The target is an NAD-P-binding protein from Agaricomycotina.

Target sequence: MSGFKNFALAGAGNLGQHVVKALLQLKKNGTVNVVKVLTRSSANLPTELSDLGASFVEVNYEDPESLKNALMGIDVVISTLGAPALTTQTQLADASSAAGVKLFVPSEFGGKMDGNMGHPVFATKNTLRQHLRDKGLPFTIFCTGLFPDFVLKSSFAFDFINKKVAFGGSGDEPISWTSMPDVARYVAHVLTALPKDELEWRTFRIEGDRHSFNSLISEYEKRTGATIKVSKRSRAELEAALKENPYDFVSFLFLDWDLGGGACGTPDEVTKGVWPEWDPRKALDIAIEGAV

Starting minibinder sequence: SFLEILLEMDTESLKKLIEMDDDELIEFFRKNGVDPEEIAFYLLIIMIFKQMWKKDSDMSDEERVKKFRKNLKFLIDNYDTQLKIYKKFFK

Backbone model:
Amino acid sequence: MSGFKNFALAGAGNLGQHVVKALLQLKKNGTVNVVKVLTRSSANLPTELSDLGASFVEVNYEDPESLKNALMGIDVVISTLGAPALTTQTQLADASSAAGVKLFVPSEFGGKMDGNMGHPVFATKNTLRQHLRDKGLPFTIFCTGLFPDFVLKSSFAFDFINKKVAFGGSGDEPISWTSMPDVARYVAHVLTALPKDELEWRTFRIEGDRHSFNSLISEYEKRTGATIKVSKRSRAELEAALKENPYDFVSFLFLDWDLGGGACGTPDEVTKGVWPEWDPRKALDIAIEGAV
Amino acid sequence: SFLEILLEMDTESLKKLIEMDDDELIEFFRKNGVDPEEIAFYLLIIMIFKQMWKKDSDMSDEERVKKFRKNLKFLIDNYDTQLKIYKKFFK
Repeated sequence: MSGFKNFALAGAGNLGQHVVKALLQLKKNGTVNVVKVLTRSSANLPTELSDLGASFVEVNYEDPESLKNALMGIDVVISTLGAPALTTQTQLADASSAAGVKLFVPSEFGGKMDGNMGHPVFATKNTLRQHLRDKGLPFTIFCTGLFPDFVLKSSFAFDFINKKVAFGGSGDEPISWTSMPDVARYVAHVLTALPKDELEWRTFRIEGDRHSFNSLISEYEKRTGATIKVSKRSRAELEAALKENPYDFVSFLFLDWDLGGGACGTPDEVTKGVWPEWDPRKALDIAIEGAV
Repeated sequence: SFLEILLEMDTESLKKLIEMDDDELIEFFRKNGVDPEEIAFYLLIIMIFKQMWKKDSDMSDEERVKKFRKNLKFLIDNYDTQLKIYKKFFK
């Protein structure tokens, strides 16, 4: 048990809302006391989360006293703001330190390599980690791979209904697949169930499943009997697209994953034995459910 | 949209953006009506612009601005897709 009961979350987008819900389940049984969501605007707040027991606090990130006041009495701050938000997360970290927050969870939730391709977003992750070290504010990193409940959709060119899949790269690099709800449950569990000294300065590397794009499609075909038409962009095509336009984030992501950036770590580096009862959904099951 | 504001800026104004720190950039974004939820996205856009500006130092200022405007037009044409990808994978 960490003794942490009072939680604040910044960045209530899709992943963030799953984390809030997971914390609210622990509030329901008395493990968690406060679940506070920091918002830039009080307009049209989700009533589902407040009905479940979340509180919403409007903050101004450019006003250190606004942030500090919102964080008084908070044990853990969880950021899902987005990794390129270096200044915003730095302001949040400074206010967390000033308010006496005991643990910071920076917005990472990605692969092992953090995309070591010279892209500025990965440089900002390292800069924030160093800032937290310099402040002496303990932090916990979660490396969780890709979200199958987002990637394995026709909107991302994984169209299992029409039996057409498109991606970049060889498709042979391993990818860690962890659904957003499964990430959220793991995060909420370890931040409450583990001793404080097992959380500070720790990196958790988790995956619900491990498949390359090619192995996932092959297993889909075996299980369903379907034949999937696969279209690939070569690594050279991805590199050329990025050279032509550095704002092609889709090509950047496929190149990063073809370089190993979709894995939370090697199999030996995957965190084991922390929560044996964690039963994450498999990527194949999510793909099959999306086809119906 | 703010991407269209960037597209319309002249070379000297864009050069001033390259020299701004993050606090100055955030104030510039706020003055131009940027949604607070998108500040990190636009910081990333300018960080990439700074990187390319340095990398392309053999090019004239006008050539580098023309390249940046071409890159911005890609973002405008694909805004919903690129912003959605950013929010899901770069958070």

All structures and effects on binding described here come from computation, not from experiments.

## Design 1: Leu72 and Ile85

In the binder's fifth helix, Leu72 grazes the target's Tyr247, while Ile85 sits among the target's Phe150, Phe156, Phe249, Val250 and Leu253. What happens if we change Leu72 to His and Ile85 to Met?

Prediction: Binding is weaker, so the starting sequence remains the working design. His72 finds no steady partner. Met85 reaches the target's Phe254 and Trp257 but leaves Phe150 and Phe249. Branched isoleucine may fit this hydrophobic patch better, though either change could be responsible.

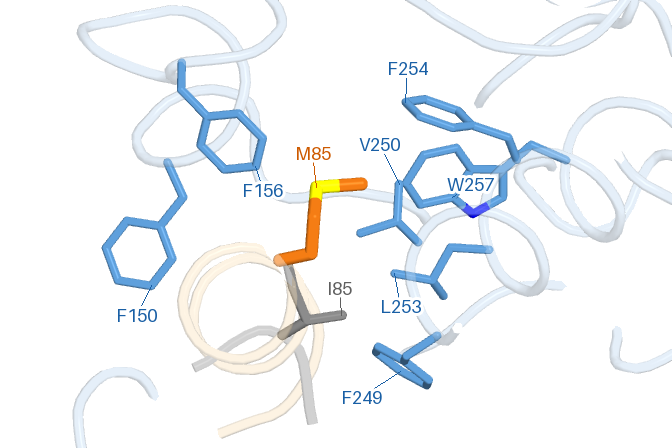
Ile85 to Met, with the old side chain in gray, the new one in orange, and target residues including Phe150, Phe249 and Trp257 in blue. In every panel, a dashed line is a polar contact in that particular model; some don't hold up in repeat predictions, and the text doesn't count them.

## Design 2: Ile39 and Phe74

Ile39, in the binder's fourth helix, has no steady target contact. Phe74, in the fifth, lies against the target's loop residues Asn245, Tyr247 and Asp248. What do Ile39 to Tyr and Phe74 to Trp do?

Prediction: Binding is stronger, and this becomes the working design. Trp74 covers the same loop residues, and Tyr39 brushes the target's Arg40. The binder's Arg30 loses both an unfavorable approach to Arg40 and a salt bridge to the target's Glu62. Tryptophan's broader ring may cover the loop better, but the two changes cannot be credited separately.

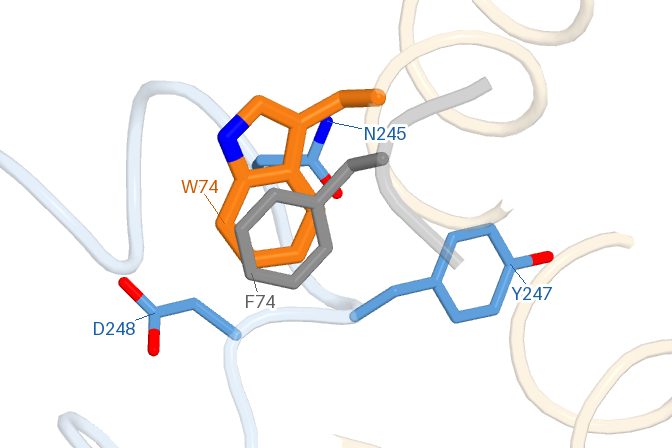
Phe74 to Trp beside the target's Asn245, Tyr247 and Asp248.

## Design 3: Phe68 and Phe90

The binder's Phe68, in the fifth helix, rests on the target's Tyr247. Phe90, in the binder's tail, makes a backbone hydrogen bond with the target's Ala83 and nestles among Pro84, Val121, Phe249, Phe252 and Leu253. How do Phe68 to Ile and Phe90 to Met fare?

Prediction: Modelled binding is far weaker, and both are dropped. Ile68 no longer holds Tyr247, and Met90 touches only Ala83 and Val121, without the hydrogen bond. The aromatic rings probably fill space that their replacements cannot.

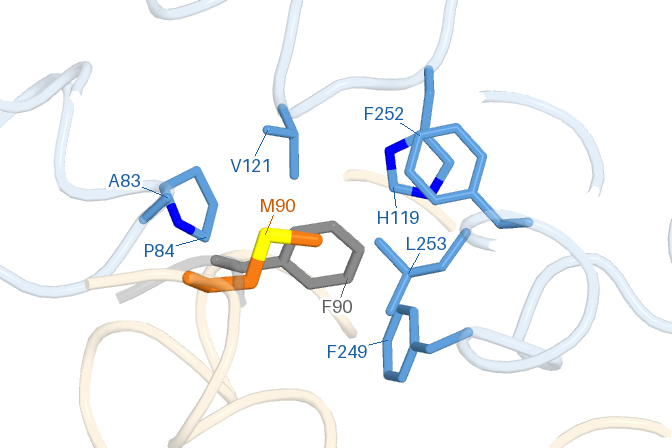
Phe90 to Met, with target residues including Ala83, Val121, Phe249 and Phe252.

## Design 4: Lys70 and Leu75

On the binder's fifth helix, Lys70 forms a salt bridge with the target's Glu244, and Leu75 leans on the target's Tyr247. What follows from Lys70 to Arg and Leu75 to Lys?

Prediction: Binding is much weaker, and the working design stands. The binder cannot be placed reliably, so there are no new contacts to read. Arginine preserves the charge at 70, which makes the new charge at hydrophobic position 75 the likelier cause.

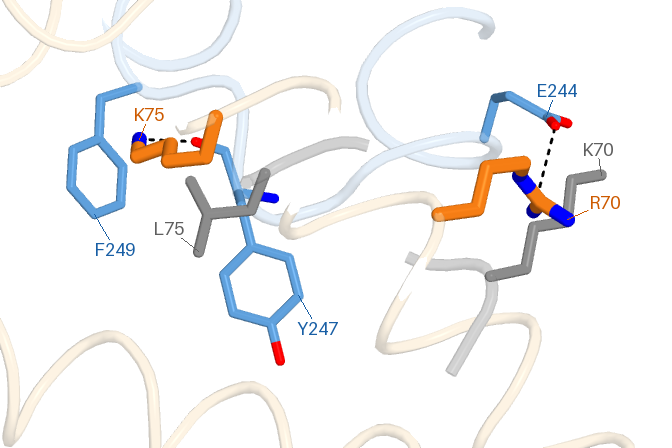
Leu75 to Lys and Lys70 to Arg, with the target's Glu244, Tyr247 and Phe249.

## Design 5: Leu44

Leu44, in the binder's fourth helix, contacts the target's Pro84 and Phe249. What does the polar change Leu44 to Gln do?

Prediction: It weakens binding, so leucine stays. Gln44 keeps both partners and adds the target's Val121, but the binder's Trp74, Phe89 and Phe90 lose touch with the target's Tyr247, Phe156 and Phe249, respectively. An amide probably suits these nonpolar surroundings poorly.

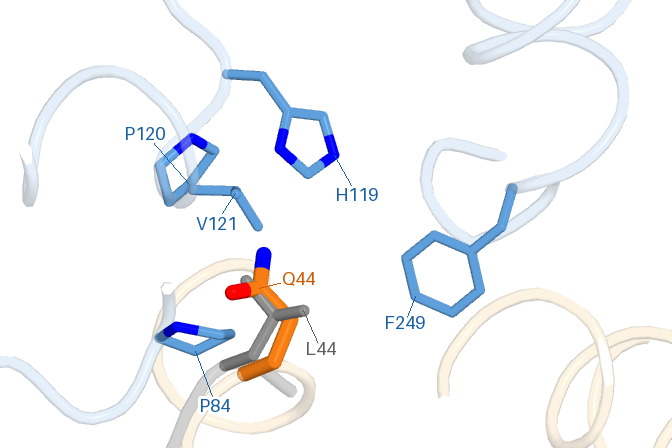
Leu44 to Gln among target residues including Pro84, Val121 and Phe249.

## Design 6: Lys88

Near the end of the binder's fifth helix, Lys88 lies against the target's Phe150. Does Lys88 to Arg make a difference?

Prediction: Binding is about the same, and lysine is retained. Arg88 also rests on Phe150, suggesting that either long, positive side chain can serve here.

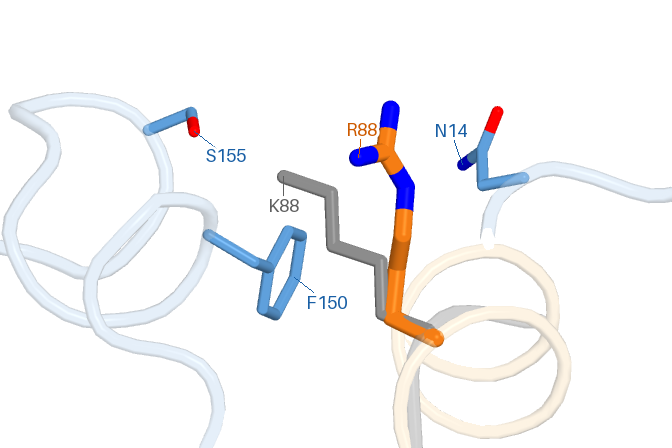
Lys88 to Arg near the target's Asn14, Phe150 and Ser155.

## Design 7: Asp22 and Lys84

Asp22, in the binder's third helix, hydrogen bonds to the target's Thr87. Lys84, in the fifth, only skims the target's Ser155. What about Asp22 to His with Lys84 to Asp?

Prediction: The pair strengthens binding and joins the working design. His22 still touches Thr87 but now hydrogen bonds to the target's Glu62, while Asp84 has no steady contact. The binder's Tyr39 also settles against the target's Arg40. Replacing an acid with a hydrogen bond donor near Glu62 plausibly helps, although Asp84 may contribute too.

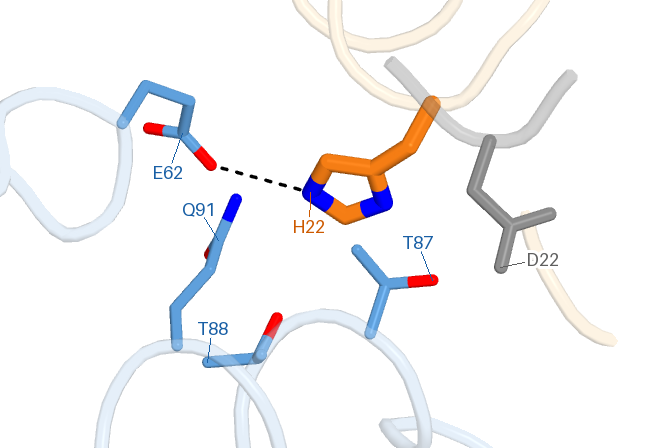
Asp22 to His with the target's Glu62, Thr87, Thr88 and Gln91.

## Design 8: Asn71 and Lys88

Asn71, in the binder's fifth helix, touches the target's Asn245 and Tyr247, with a backbone hydrogen bond to the former. The binder's Lys88 meets the target's Phe150. What comes of Asn71 to Gln and Lys88 to Val?

Prediction: Binding is essentially unchanged, and neither is kept. Gln71 adds a hydrogen bond to the backbone of the target's Glu244, and Val88 touches the target's Phe147 as well as Phe150. Meanwhile, the binder's Gln51 loses its hydrogen bond to the target's Gly118. Gains and losses may cancel.

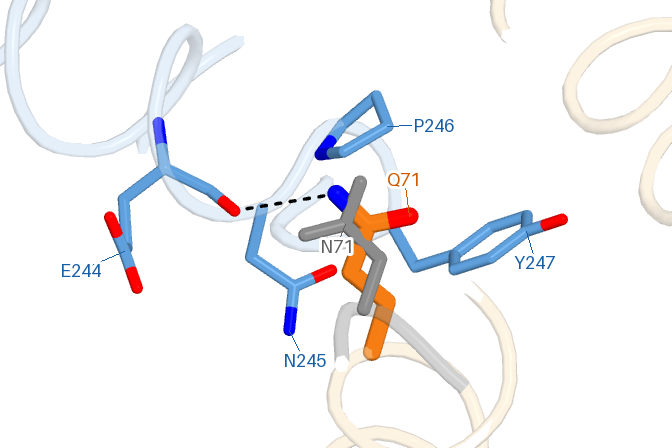
Asn71 to Gln beside the target's Glu244, Asn245, Pro246 and Tyr247.

## Design 9: Leu44

The binder's Leu44 still meets the target's Pro84 and Phe249. How does shortening it, Leu44 to Val, play out?

Prediction: Binding comes out weaker, and the change is set aside. Val44 keeps Phe249 but trades Pro84 for the target's Pro120 and Val121, and the binder's His22 loses its hydrogen bond to the target's Glu62. The shorter branch may seat the binder differently, so being hydrophobic seems not to be enough.

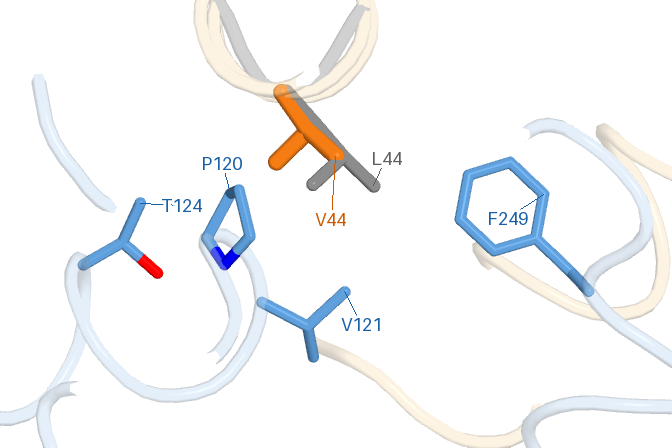
Leu44 to Val, with the old binder laid onto the new pose, near the target's Pro120, Val121, Thr124 and Phe249.

## Design 10: Ile48

Ile48, in the binder's fourth helix, sits against the target's Pro246, Tyr247 and Phe249. What is the effect of Ile48 to Arg?

Prediction: Arginine gives weaker binding, so isoleucine remains. Arg48 reaches the target's Pro120 and hydrogen bonds to the Pro246 backbone, but leaves Phe249. The binder's Ile45 also loses its backbone hydrogen bond to Tyr247. The new polar contact apparently does not repay the disturbed fit.

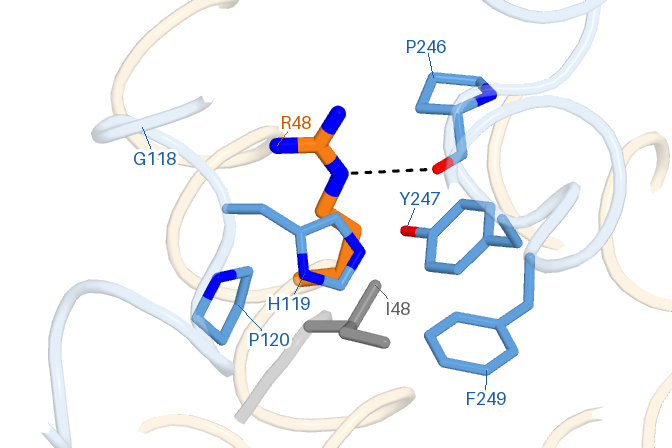
Ile48 to Arg with target residues including Pro120, Pro246, Tyr247 and Phe249.

## Design 11: Leu75

The binder's Leu75 rests against the target's Tyr247. What does Leu75 to Gln do by itself?

Prediction: Binding is far weaker, and leucine is kept. No dependable bound arrangement emerges. Glutamine is neutral, so together with the lysine in Design 4 this suggests that losing leucine's nonpolar fit is costly even without adding a charge.

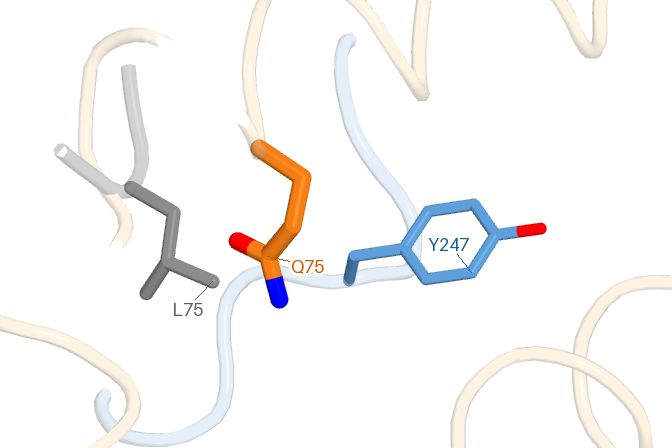
Leu75 to Gln next to the target's Tyr247.

## Design 12: Lys91

The binder's C-terminal Lys91 makes only glancing contact with the target's Thr80, Leu81 and Gly82. What happens with Lys91 to Ile?

Prediction: Binding is stronger, and Ile91 enters the working design. It rests on Thr80, while the binder's Tyr86 now touches the target's Ala83 and hydrogen bonds to its backbone. A compact hydrophobic side chain probably settles the tail against this loop better than flexible lysine does.

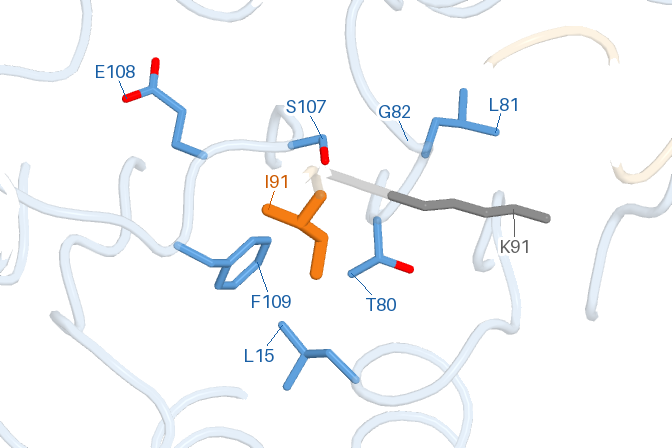
Lys91 to Ile among target residues including Thr80, Leu81 and Gly82.

## Design 13: Leu75 and Gln82

Along the binder's fifth helix, Leu75 touches the target's Tyr247, and Gln82 hydrogen bonds to the backbone of the target's Phe249. How do Leu75 to Tyr and Gln82 to Glu affect binding?

Prediction: It becomes much weaker, and both are discarded. Tyr75 contacts Tyr247 and Phe249, but the binder's Trp74 loses the target's Asn245 and Tyr247. Glu82 keeps its hydrogen bond and adds one to the target's Val250, yet sits near the target's negative Asp248. Crowding, charge repulsion or both could explain the result.

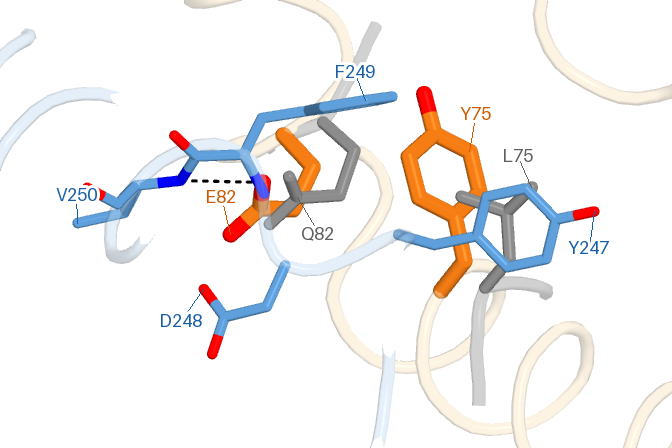
Gln82 to Glu and Leu75 to Tyr, with the target's Tyr247, Asp248, Phe249 and Val250.

## Design 14: Ile45 and Phe68

Ile45, in the binder's fourth helix, touches the target's Tyr247 and Phe249, and its backbone hydrogen bonds to that tyrosine. The binder's Phe68 now only grazes Tyr247. What if we combine Ile45 to Tyr with Phe68 to Ile?

Prediction: Far weaker binding leaves the working design as it was. The binder's position is too uncertain for contacts to explain why. Tyrosine may be too bulky at 45, but Phe68 to Ile was also part of the large loss in Design 3.

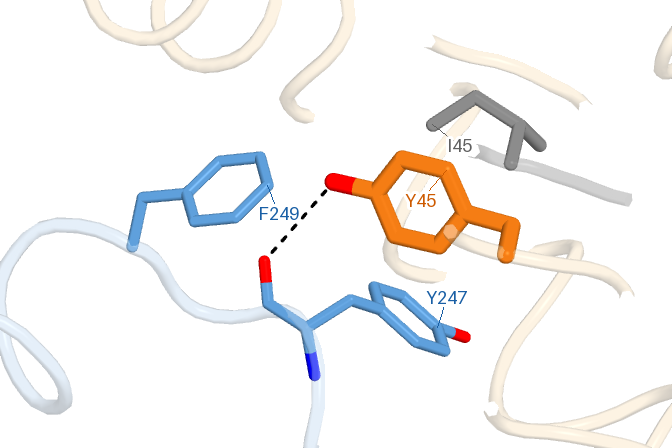
Ile45 to Tyr with the target's Tyr247 and Phe249.

## Design 15: Met47 and Trp74

Met47, in the binder's fourth helix, contacts the target's Pro84 and Pro120. The binder's Trp74 covers the target's Asn245, Tyr247 and Asp248. Where do Met47 to Thr and Trp74 to Leu lead?

Prediction: Binding weakens greatly, and neither is adopted. Thr47 has no steady partner, and Leu74 merely brushes Asn245. Both smaller side chains seem to fall short of the target, though their shares of the loss are unknown.

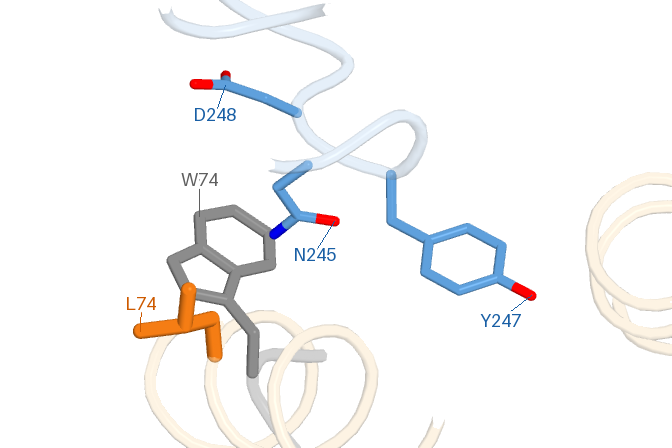
Trp74 to Leu beside the target's Asn245, Tyr247 and Asp248.

## Design 16: Leu44 and Lys88

The binder's Leu44 touches the target's Pro84 and Phe249, and its Lys88 touches the target's Phe150. What results from Leu44 to Met and Lys88 to Met?

Prediction: Binding is weaker, so the working design holds. Both methionines keep the old partners, with Met44 adding the target's Val121 and Met88 the target's Asn14 and Met180. As with Gln44, however, the binder's Trp74 and Phe89 lose the target's Tyr247 and Phe156. That echo hints that leucine's shape matters, though Met88 cannot be ruled out.

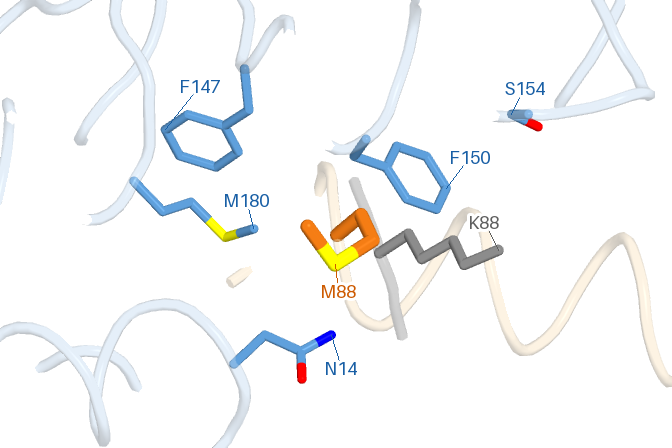
Lys88 to Met with target residues including Asn14, Phe150 and Met180.

## Design 17: Asp23 and Lys87

Asp23, in the binder's third helix, hydrogen bonds to the target's Gln91 but lies against its like-charged Glu62. Lys87, in the binder's fifth helix, skims the target's Asn14. What do Asp23 to Met and Lys87 to Glu bring?

Prediction: Binding stays about level, and the changes are not carried forward. Met23 touches Glu62 without repulsion but gives up the bond to Gln91, perhaps an even trade. Glu87 makes a backbone hydrogen bond to Asn14.

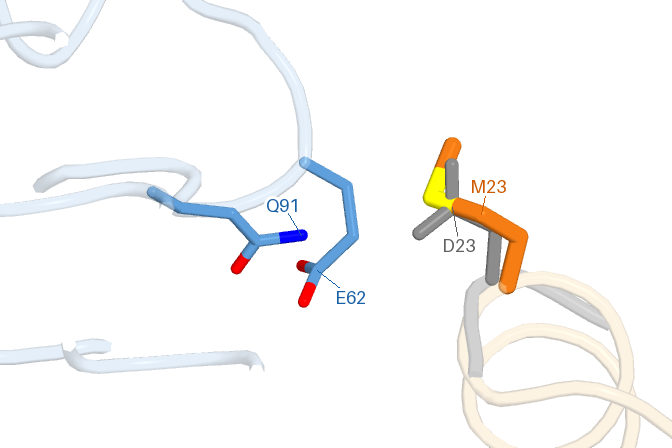
Asp23 to Met near the target's Glu62 and Gln91.

## What this target wants

The best binder overall is Design 12, with far stronger predicted binding than the start. It carries Asp22 to His, Ile39 to Tyr, Phe74 to Trp, Lys84 to Asp and Lys91 to Ile.

Final sequence: SFLEILLEMDTESLKKLIEMDHDELIEFFRKNGVDPEEYAFYLLIIMIFKQMWKKDSDMSDEERVKKFRKNLKWLIDNYDTQLDIYKKFFI

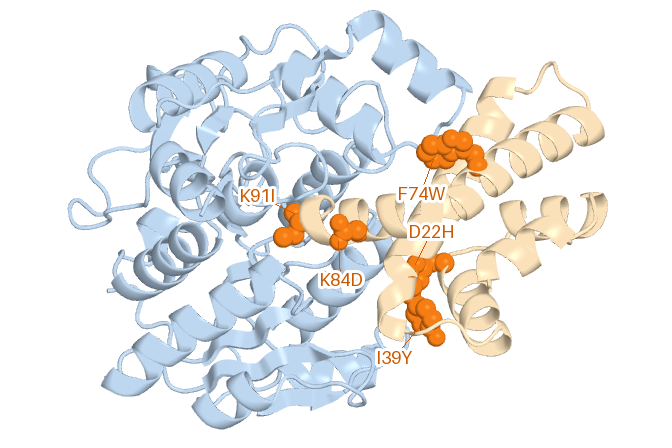
The final complex, with the target in pale blue, the binder in pale orange, and side chains that differ from the start as orange spheres.

The predictions favor closely fitted hydrophobic side chains around the target loop bearing Tyr247 and Phe249. On the binder, that means leucine at 44 and 75, isoleucine at 45 and 48, a large aromatic at 74, and probably phenylalanine at 68. The binder's Ile85, Phe89 and Phe90 cover the neighboring hydrophobic patch around the target's Leu253, while its Met47 reaches the target's Pro84 and Pro120. At the tail, isoleucine is favored over lysine at 91.

Polar binder residues complete the modelled interface: a hydrogen bond donor at 22 for the target's Glu62, a positive charge at 70 for Glu244, and a neutral amide at 82 for the Phe249 backbone. Position 88 appears more tolerant.

The predictions argue against polar or charged side chains at 44, 48 and 75, and against reshaping Leu44. Paired changes also caution against shrinking 47 and 74, enlarging 45 and 75, removing the rings at 68 and 90, or placing an acid near the target's Asp248. Added contacts tend not to strengthen predicted binding when they loosen the fit already in place.